The surface this binder covered on a universal stress protein from an unclassified Haladaptatus was built around a β-strand near the target's C-terminus, flanked by two helices and the N-terminal tail. It mixed greasy side chains with charged ones and offered backbone groups for hydrogen bonding.

Target sequence: MYDDVLIPTDGTDAVEAAIEHGFGLARTYDATVHALYVVDETESGAEIVDTGAGSDTRTRYESDGRDALDALVEEGDRRDVPVSTTLVEGTPHKLIAEYAAEYDVDVIVMGTHGRSGLSRFLSGSVTERVIRTTDVPVFAVQR

Starting minibinder, 63 residues: MSELKKKLAESVVSFPDSPGIYGIPIKDPKTGDRIAVAWMKDKEEAAKRALEIAETYLESRKQ

The predicted pose of the binder on its target:
Amino acid sequence: MYDDVLIPTDGTDAVEAAIEHGFGLARTYDATVHALYVVDETESGAEIVDTGAGSDTRTRYESDGRDALDALVEEGDRRDVPVSTTLVEGTPHKLIAEYAAEYDVDVIVMGTHGRSGLSRFLSGSVTERVIRTTDVPVFAVQR
Amino acid sequence: MSELKKKLAESVVSFPDSPGIYGIPIKDPKTGDRIAVAWMKDKEEAAKRALEIAETYLESRKQ
């Protein structure tokens, strides 16, 4: 019934709850987890400038992304959940929505950055942009 | 059967600055803490999918 769960990750603690609940859903439905790491071009633009041995700064971003994706692969192994990984650079909310549409994803599970003392389920500018952009249901996980 | 489904549908929250985007709060049945909101556009199919996923997930967490 529900075969594909998308879990975008940026390797931070903010996505740990999304990982936990996304794999819980995937296990319940015997689904595949799609682990997606997006390097935000806006955030990484200054870090991409490399005057050394060429463009090896992108290699550091890719290494960080691979580490984050490997964490989801390990979670899938522990839970007997298949995981497909993708690493891309670009505009996070656009790539997340495009991936979900292209692969006919059934649900997107995303973390949020909580606002102290405020509504926690509306935080996170990337998560908000995905919600506005996609037709796919979005689980915005706080904890 | 579906008192939970009815409660979920009645608990819809609005997304700021985006009429036509609605959320279904998902609460931990053991603690009552809100753990997530299932957001969907005002498309009947997507809303139905979000409710089905939320209901199944909440039932699995009650154990």

In the starting model, the binder's second strand paired with the target's backbone from Val138 to Gln142. On one side, a binder loop reached the target's Ile131 and Arg132. On the other, the binder's second helix lay across the target's His21, Leu25 and Phe139. All structures and binding effects described here were computed, not measured. A script chose the mutations, and each candidate was built on and compared with the baseline, the best design up to that point.

Candidate 1 changed Met40 to Ala in the binder's second strand, where methionine had no lasting contact with the target. The mutation was predicted to stabilize the complex and became part of the baseline. Alanine made no lasting contact either, but the binder's Arg49 traded a salt bridge with the target's Asp106 for a hydrogen bond to its Tyr2. Removing bulk may have let neighbors settle differently, though the contacts offered no direct explanation.

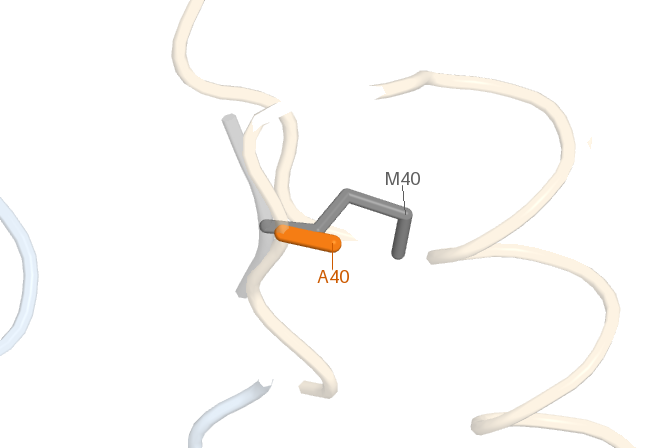
Met40 to Ala, with no target residue close enough to draw; close-ups show old side chains in gray, new ones in orange and target residues in blue. Here and below, any dashes link polar atoms that lie close in one sampled model; a bond that most other predictions lack is treated as absent in the text.

Candidate 2 combined Arg34 to Leu, Glu52 to Lys and Ile53 to Phe. The loop arginine had rested against the target's Gln142. In the helix, Glu52 had touched the target's Tyr29 and hydrogen-bonded to its Tyr2, while Ile53 met its Leu25 and Phe139. The prediction was a severely destabilized complex, so the baseline stayed. The binder could not be placed reliably, leaving no contacts to interpret and no single mutation to blame.

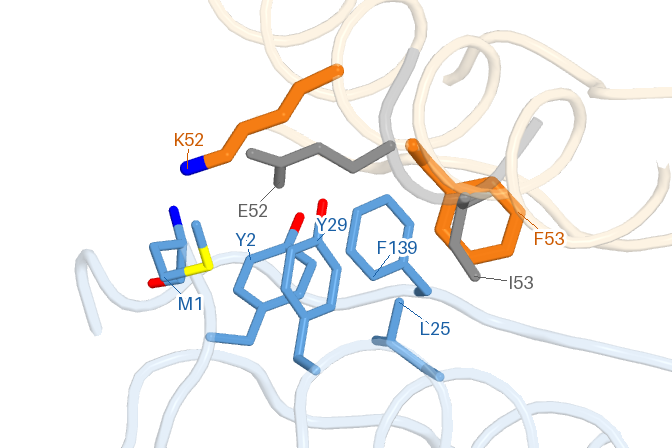
Glu52 to Lys and Ile53 to Phe, with the target's Met1, Tyr2, Leu25, Tyr29 and Phe139.

In candidate 3, Ser60 to Glu altered a position near the end of the binder's helix that had no persistent partner. Predicted stability was essentially unchanged, and serine was kept. The glutamate formed a salt bridge with the target's Arg79 but also sat near its Glu20, so attraction and repulsion may have offset each other.

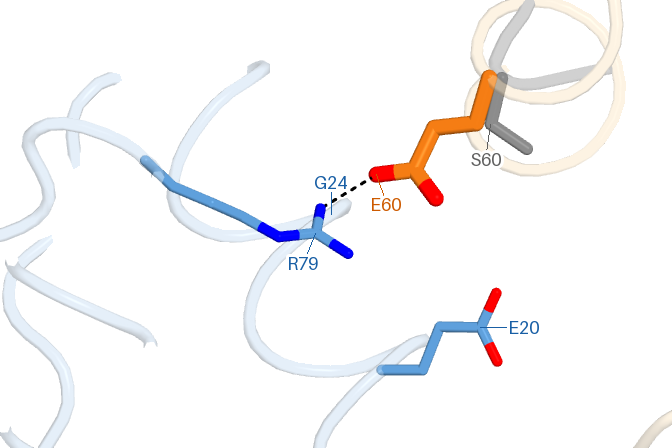
Ser60 to Glu, with the target's Glu20, Gly24 and Arg79.

Candidate 4 made Arg34 to Leu, Arg49 to His and Ile53 to Phe. Arg34 had touched the target's Gln142, and Ile53 its Leu25 and Phe139. Arg49 had lain against the target's Tyr2, Pro137 and Phe139, hydrogen-bonding to the tyrosine. Together the mutations were predicted to stabilize the complex, and all three entered the baseline.

His49 preserved the arginine's contacts and added the target's Met1. Phe53 reached the target's His21, Phe139 and Val141, while Leu34 made only glancing contact. Flat rings plausibly suited this aromatic patch. Since candidate 2 shared Leu34 and Phe53, the different outcome pointed to positions 49 and 52.

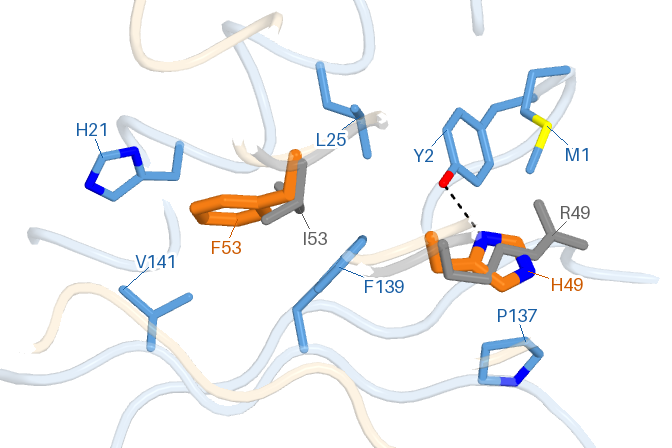
Arg49 to His and Ile53 to Phe, with the target's Met1, Tyr2, His21, Leu25, Pro137, Phe139 and Val141.

Candidate 5 brought together Asp17 to Gly, Val37 to Thr and Glu52 to Lys. Asp17 had no regular partner. Val37 had touched the target's Leu118 and paired with its Ala140 backbone, and Glu52 had contacted the target's Met1 and Tyr2 and hydrogen-bonded to its Tyr29. This set was predicted to stabilize the complex further and became the baseline.

Gly17 stayed out of contact, Thr37 kept the backbone pairing, and Lys52 lay against both tyrosines. The binder's Ile35 also gained a backbone hydrogen bond to the target's Arg143. No one mutation could be credited. Lys52 may have been easier to accommodate than in candidate 2 because Arg49, a like charge one helical turn away, was gone.

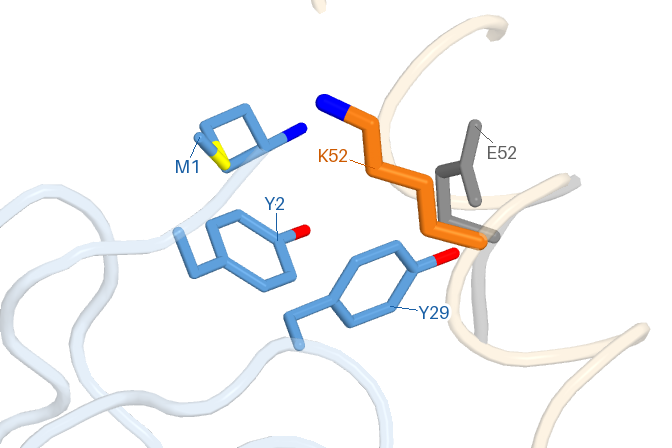
Glu52 to Lys, with the target's Met1, Tyr2 and Tyr29.

Candidate 6 tried Ser60 to Glu on this baseline, where the serine still lacked a partner. Again the complex was predicted to be about as stable as before, and the mutation was dropped. The salt bridge to the target's Arg79 formed without the close approach to its Glu20, so repulsion could not be the whole explanation. An exposed ion pair may simply have offered little over contact with water.

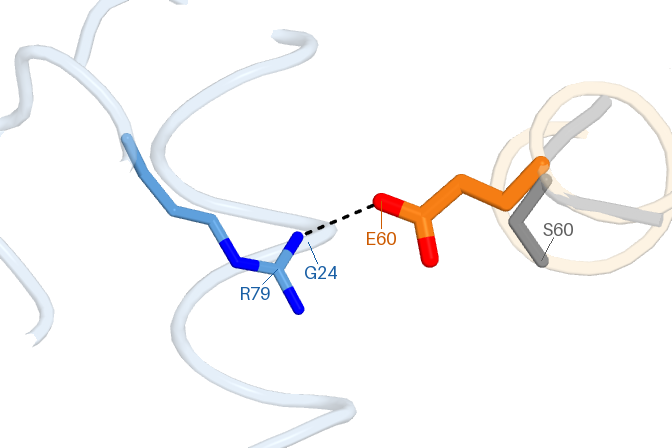
Ser60 to Glu, with the target's Gly24 and Arg79.

Candidate 7 changed Thr56 to Ala, at a helix position that sat against the target's Gly24 and Leu25. This was predicted to destabilize the complex and was not retained. Alanine touched the target's Leu25 and Thr28 but left Gly24, and the binder's Phe53 slipped off Leu25. Glycine leaves a hollow on a helix surface, which threonine probably filled better.

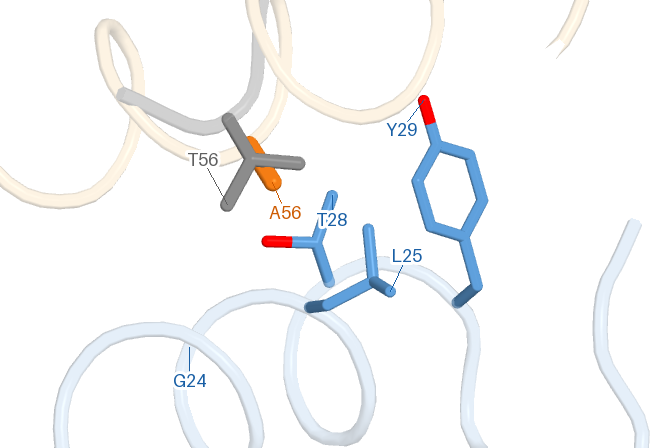
Thr56 to Ala, with the target's Gly24, Leu25, Thr28 and Tyr29.

Candidate 8 carried Phe15 to Leu, in the binder loop whose ring had covered the target's Glu128, Ile131 and Arg132. Destabilization was predicted, so phenylalanine stayed. Leucine kept Glu128 and Arg132 but lost Ile131, and the binder's Ile35 gave up its backbone bond to the target's Arg143. The smaller side chain apparently could not span the hydrophobic surface formed by the isoleucine and the stems of its charged neighbors.

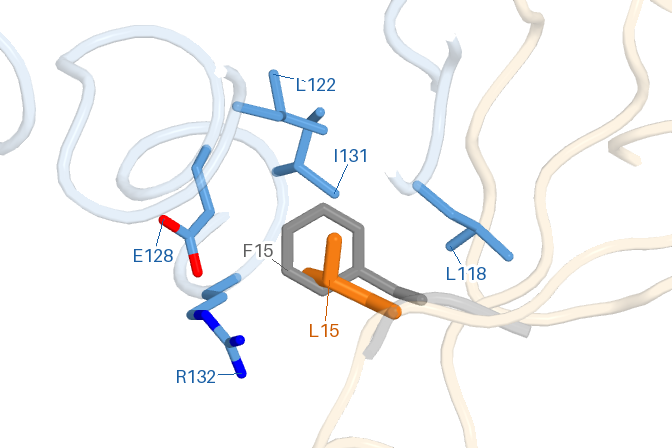
Phe15 to Leu, with the target's Leu118, Leu122, Glu128, Ile131 and Arg132.

Candidate 9 joined Phe15 to Leu with Lys41 to Leu and Phe53 to Leu. Phe15 had covered the patch around the target's Ile131, and Phe53 its His21, Leu25 and Phe139. Lys41, in a loop, had hydrogen-bonded to the backbone of the target's Arg132 and Thr134 and formed a salt bridge with its Asp135. The trio was predicted to destabilize the complex greatly and was discarded. No dependable binding arrangement emerged. Leucine cannot make lysine's polar bonds, and shrinking both rings probably compounded that loss.

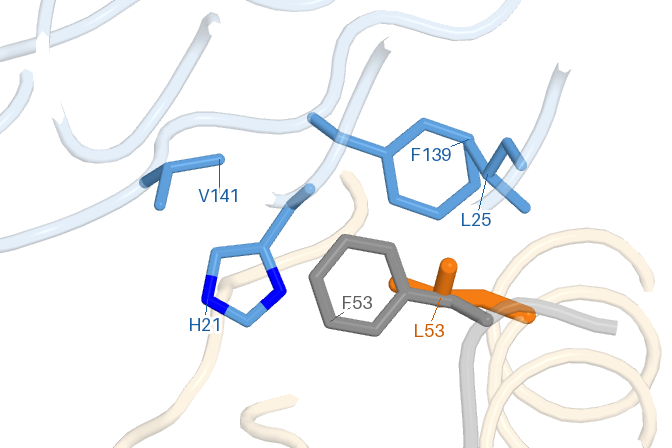
Phe53 to Leu, with the target's His21, Leu25, Phe139 and Val141.

Candidate 10 grouped Phe15 to Leu, Thr56 to Ala and Ser60 to Glu. Phe15 had lain over the target's Glu128, Ile131 and Arg132, Thr56 had met its Gly24 and Leu25, and Ser60 had been free. The complex was predicted to be destabilized, and the baseline held. Leu15 retained only Arg132, and Ala56 again shifted toward the target's Thr28. Glu60 formed salt bridges with the target's Arg27 and Arg79, which apparently could not make up for the lost packing.

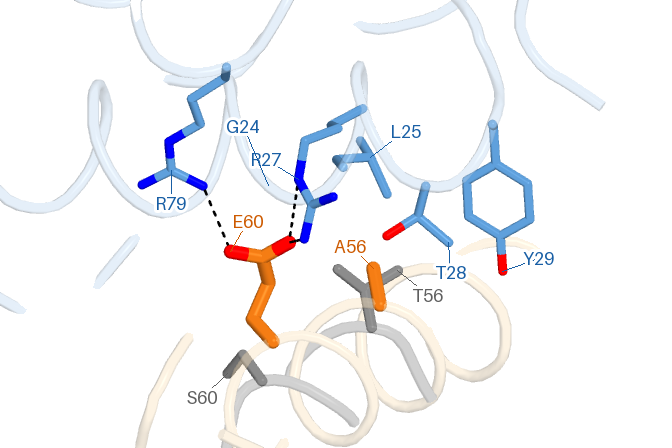
Thr56 to Ala and Ser60 to Glu, with the target's Gly24, Leu25, Arg27, Thr28, Tyr29 and Arg79.

Candidate 11 comprised Pro16 to Leu, Gly17 to Lys and Ile35 to Val. Neither loop residue had a consistent contact, whereas Ile35, in the strand, touched the target's His21 and Arg143 and paired with the backbone of its Gln142 and Arg143. Predicted to destabilize the complex, the set was left behind. Val35 kept only the Gln142 bond, and the new loop residues found no partners. The shorter side chain may have loosened the strand's end, although replacing proline and glycine could also have disturbed the loop.

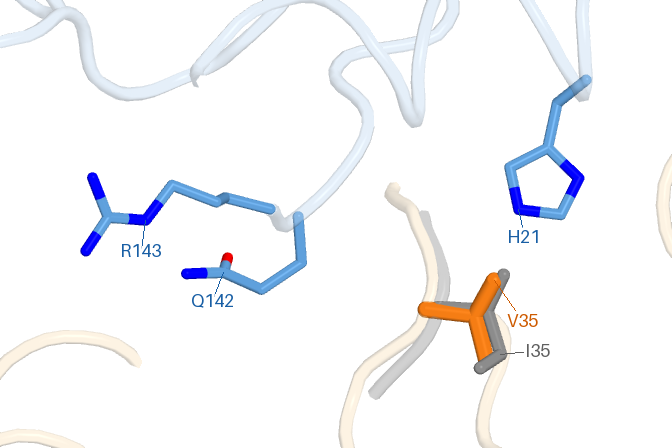
Ile35 to Val, with the target's His21, Gln142 and Arg143.

Candidate 12 used Phe15 to Leu, Asp33 to Glu and Lys41 to Arg. Phe15 had covered the target's Ile131 patch, the loop residue Asp33 had formed a salt bridge with its Arg143, and Lys41 had bonded to its Asp135 and nearby backbone. These mutations were predicted to destabilize the complex and were not adopted. Arg41 reproduced the lysine's bonds, but Glu33 lost the salt bridge and Leu15 touched only the target's Arg132. Leu15, already unfavorable alone, was the likeliest contributor.

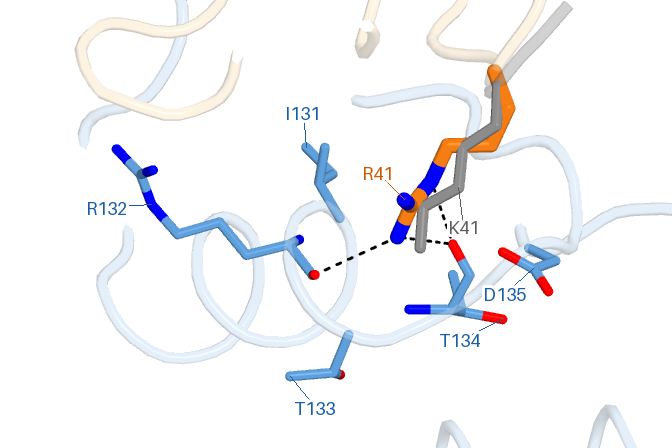
Lys41 to Arg, with the target's Ile131, Arg132, Thr133, Thr134 and Asp135.

Candidate 13 introduced Ser18 to Pro, Glu55 to Ala and Thr56 to Ile. Ser18 had only brushed the target's Arg132, and Glu55 its Tyr29, while Thr56 sat on its Gly24 and Leu25. The prediction was destabilization, leaving the baseline in place. Pro18 and Ala55 made no lasting contacts. Ile56 extended to the target's Thr28 and Tyr29, but the binder's Phe53 lost the target's Leu25. The added bulk may have displaced that ring, though the proline could also have mattered.

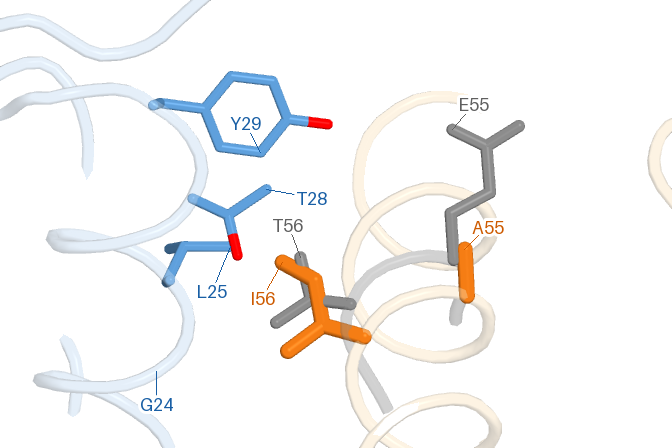
Thr56 to Ile and Glu55 to Ala, with the target's Gly24, Leu25, Thr28 and Tyr29.

Candidate 14 combined Asp33 to Glu, Ala36 to Arg and Lys52 to Glu. Asp33 had paired with the target's Arg143, Ala36 had faced its Val141 from the strand, and Lys52 had rested on its Tyr2 and Tyr29. A large destabilization was predicted, and the candidate was set aside. Its position on the target was too uncertain to yield contacts. Earlier baselines had tolerated Glu52, so a long, charged arginine crowding the valine seemed the more likely cause.

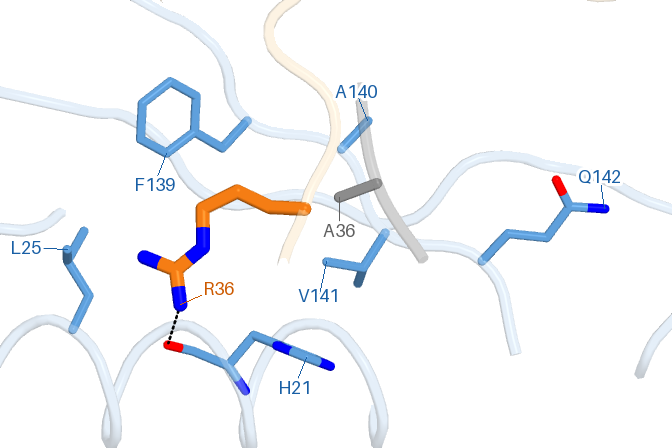
Ala36 to Arg, with the target's His21, Leu25, Phe139, Ala140, Val141 and Gln142.

Candidate 15 isolated Asp33 to Glu, at the salt bridge with the target's Arg143. Predicted stability hardly moved, and aspartate remained. Glutamate kept both the contact and the salt bridge, suggesting that either acid could serve and that this mutation alone did not explain candidates 12 and 14.

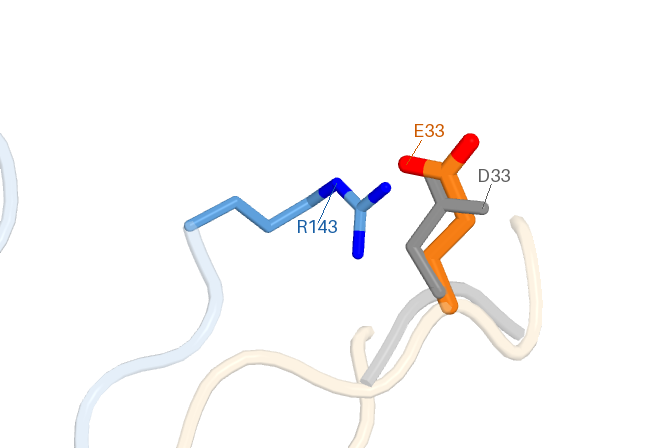
Asp33 to Glu, with the target's Arg143.

Candidate 16 made Pro16 to Gln, Lys41 to His and Thr56 to Glu. Pro16 had no regular partner, Lys41 had bonded to the target's Arg132, Thr134 and Asp135, and Thr56 had met its Gly24 and Leu25. The combination was predicted to destabilize the complex and was dropped. Gln16 grazed the target's Arg132, and Glu56 added a hydrogen bond to its Thr28. His41 kept the Thr134 bond but lost the Arg132 bond and the salt bridge. A shorter, mostly neutral side chain plausibly suited that site less well, though it was not tested alone.

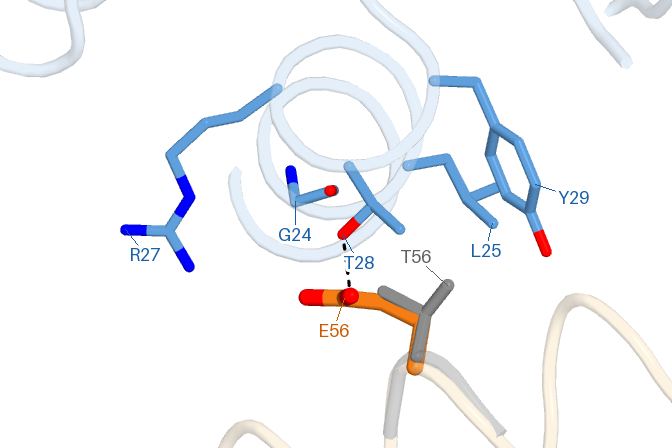
Thr56 to Glu, with the target's Gly24, Leu25, Arg27, Thr28 and Tyr29.

Candidate 17 restored starting residues through Ala40 to Met, His49 to Arg and Phe53 to Ile. Ala40 had skimmed the target's Pro137, His49 had engaged its Tyr2, Pro137 and Phe139, and Phe53 its His21, Leu25 and Phe139. The reversions were predicted to destabilize the complex sharply and were not kept. Met40 touched Pro137, but Arg49 retained only Pro137 and Ile53 only Phe139. The helix seemed to lose much of its grip, and Arg49 again stood beside Lys52, as in candidate 2.

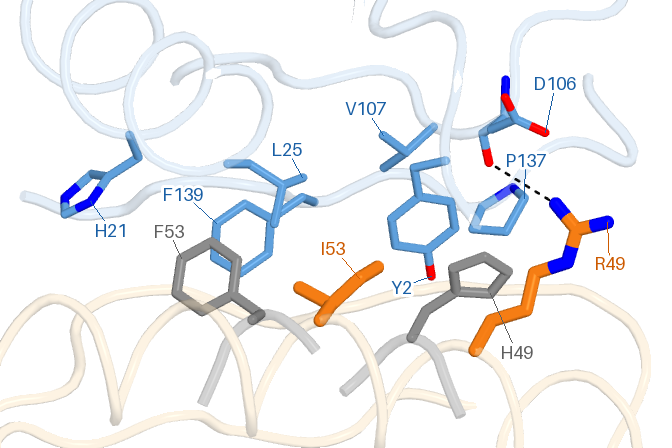
Phe53 to Ile and His49 to Arg, with the target's Tyr2, His21, Leu25, Asp106, Val107, Pro137 and Phe139.

The best design overall was candidate 5, carrying Asp17 to Gly, Arg34 to Leu, Val37 to Thr, Met40 to Ala, Arg49 to His, Glu52 to Lys and Ile53 to Phe. Its interface was modelled with confidence, and it was predicted to form a far more stable complex than the starting binder.

Final sequence: MSELKKKLAESVVSFPGSPGIYGIPIKDPKTGDLIATAWAKDKEEAAKHALKFAETYLESRKQ

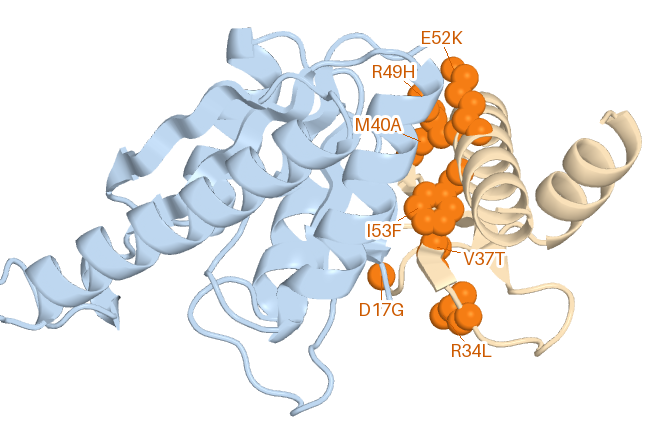
The whole final complex, with the target in pale blue, the binder in pale orange and side chains that differ from the start as orange spheres.

The predictions favored a binder strand, residues 35 to 39, paired with the target's backbone from Val138 to Arg143. Along it, they favored isoleucine at 35 and small side chains at 36 and 40. In the loops, they favored phenylalanine at 15 over the target's Ile131, a long positive side chain at 41 for its Asp135 and nearby backbone, and either acid at 33 for its Arg143. On the helix, the preferred set was His49 and Phe53 around the target's Phe139, Lys52 against its tyrosines, and Thr56 over its Gly24.

The clearest changes to avoid, each tested alone, were Phe15 to Leu and Thr56 to Ala. Evidence from combined mutations also argued against arginine at 36, losing the charge at 41, and placing Arg49 beside Lys52. Extra salt bridges from position 60 brought no predicted gain, so close packing around the paired strand appeared to matter more than added charge at the rim.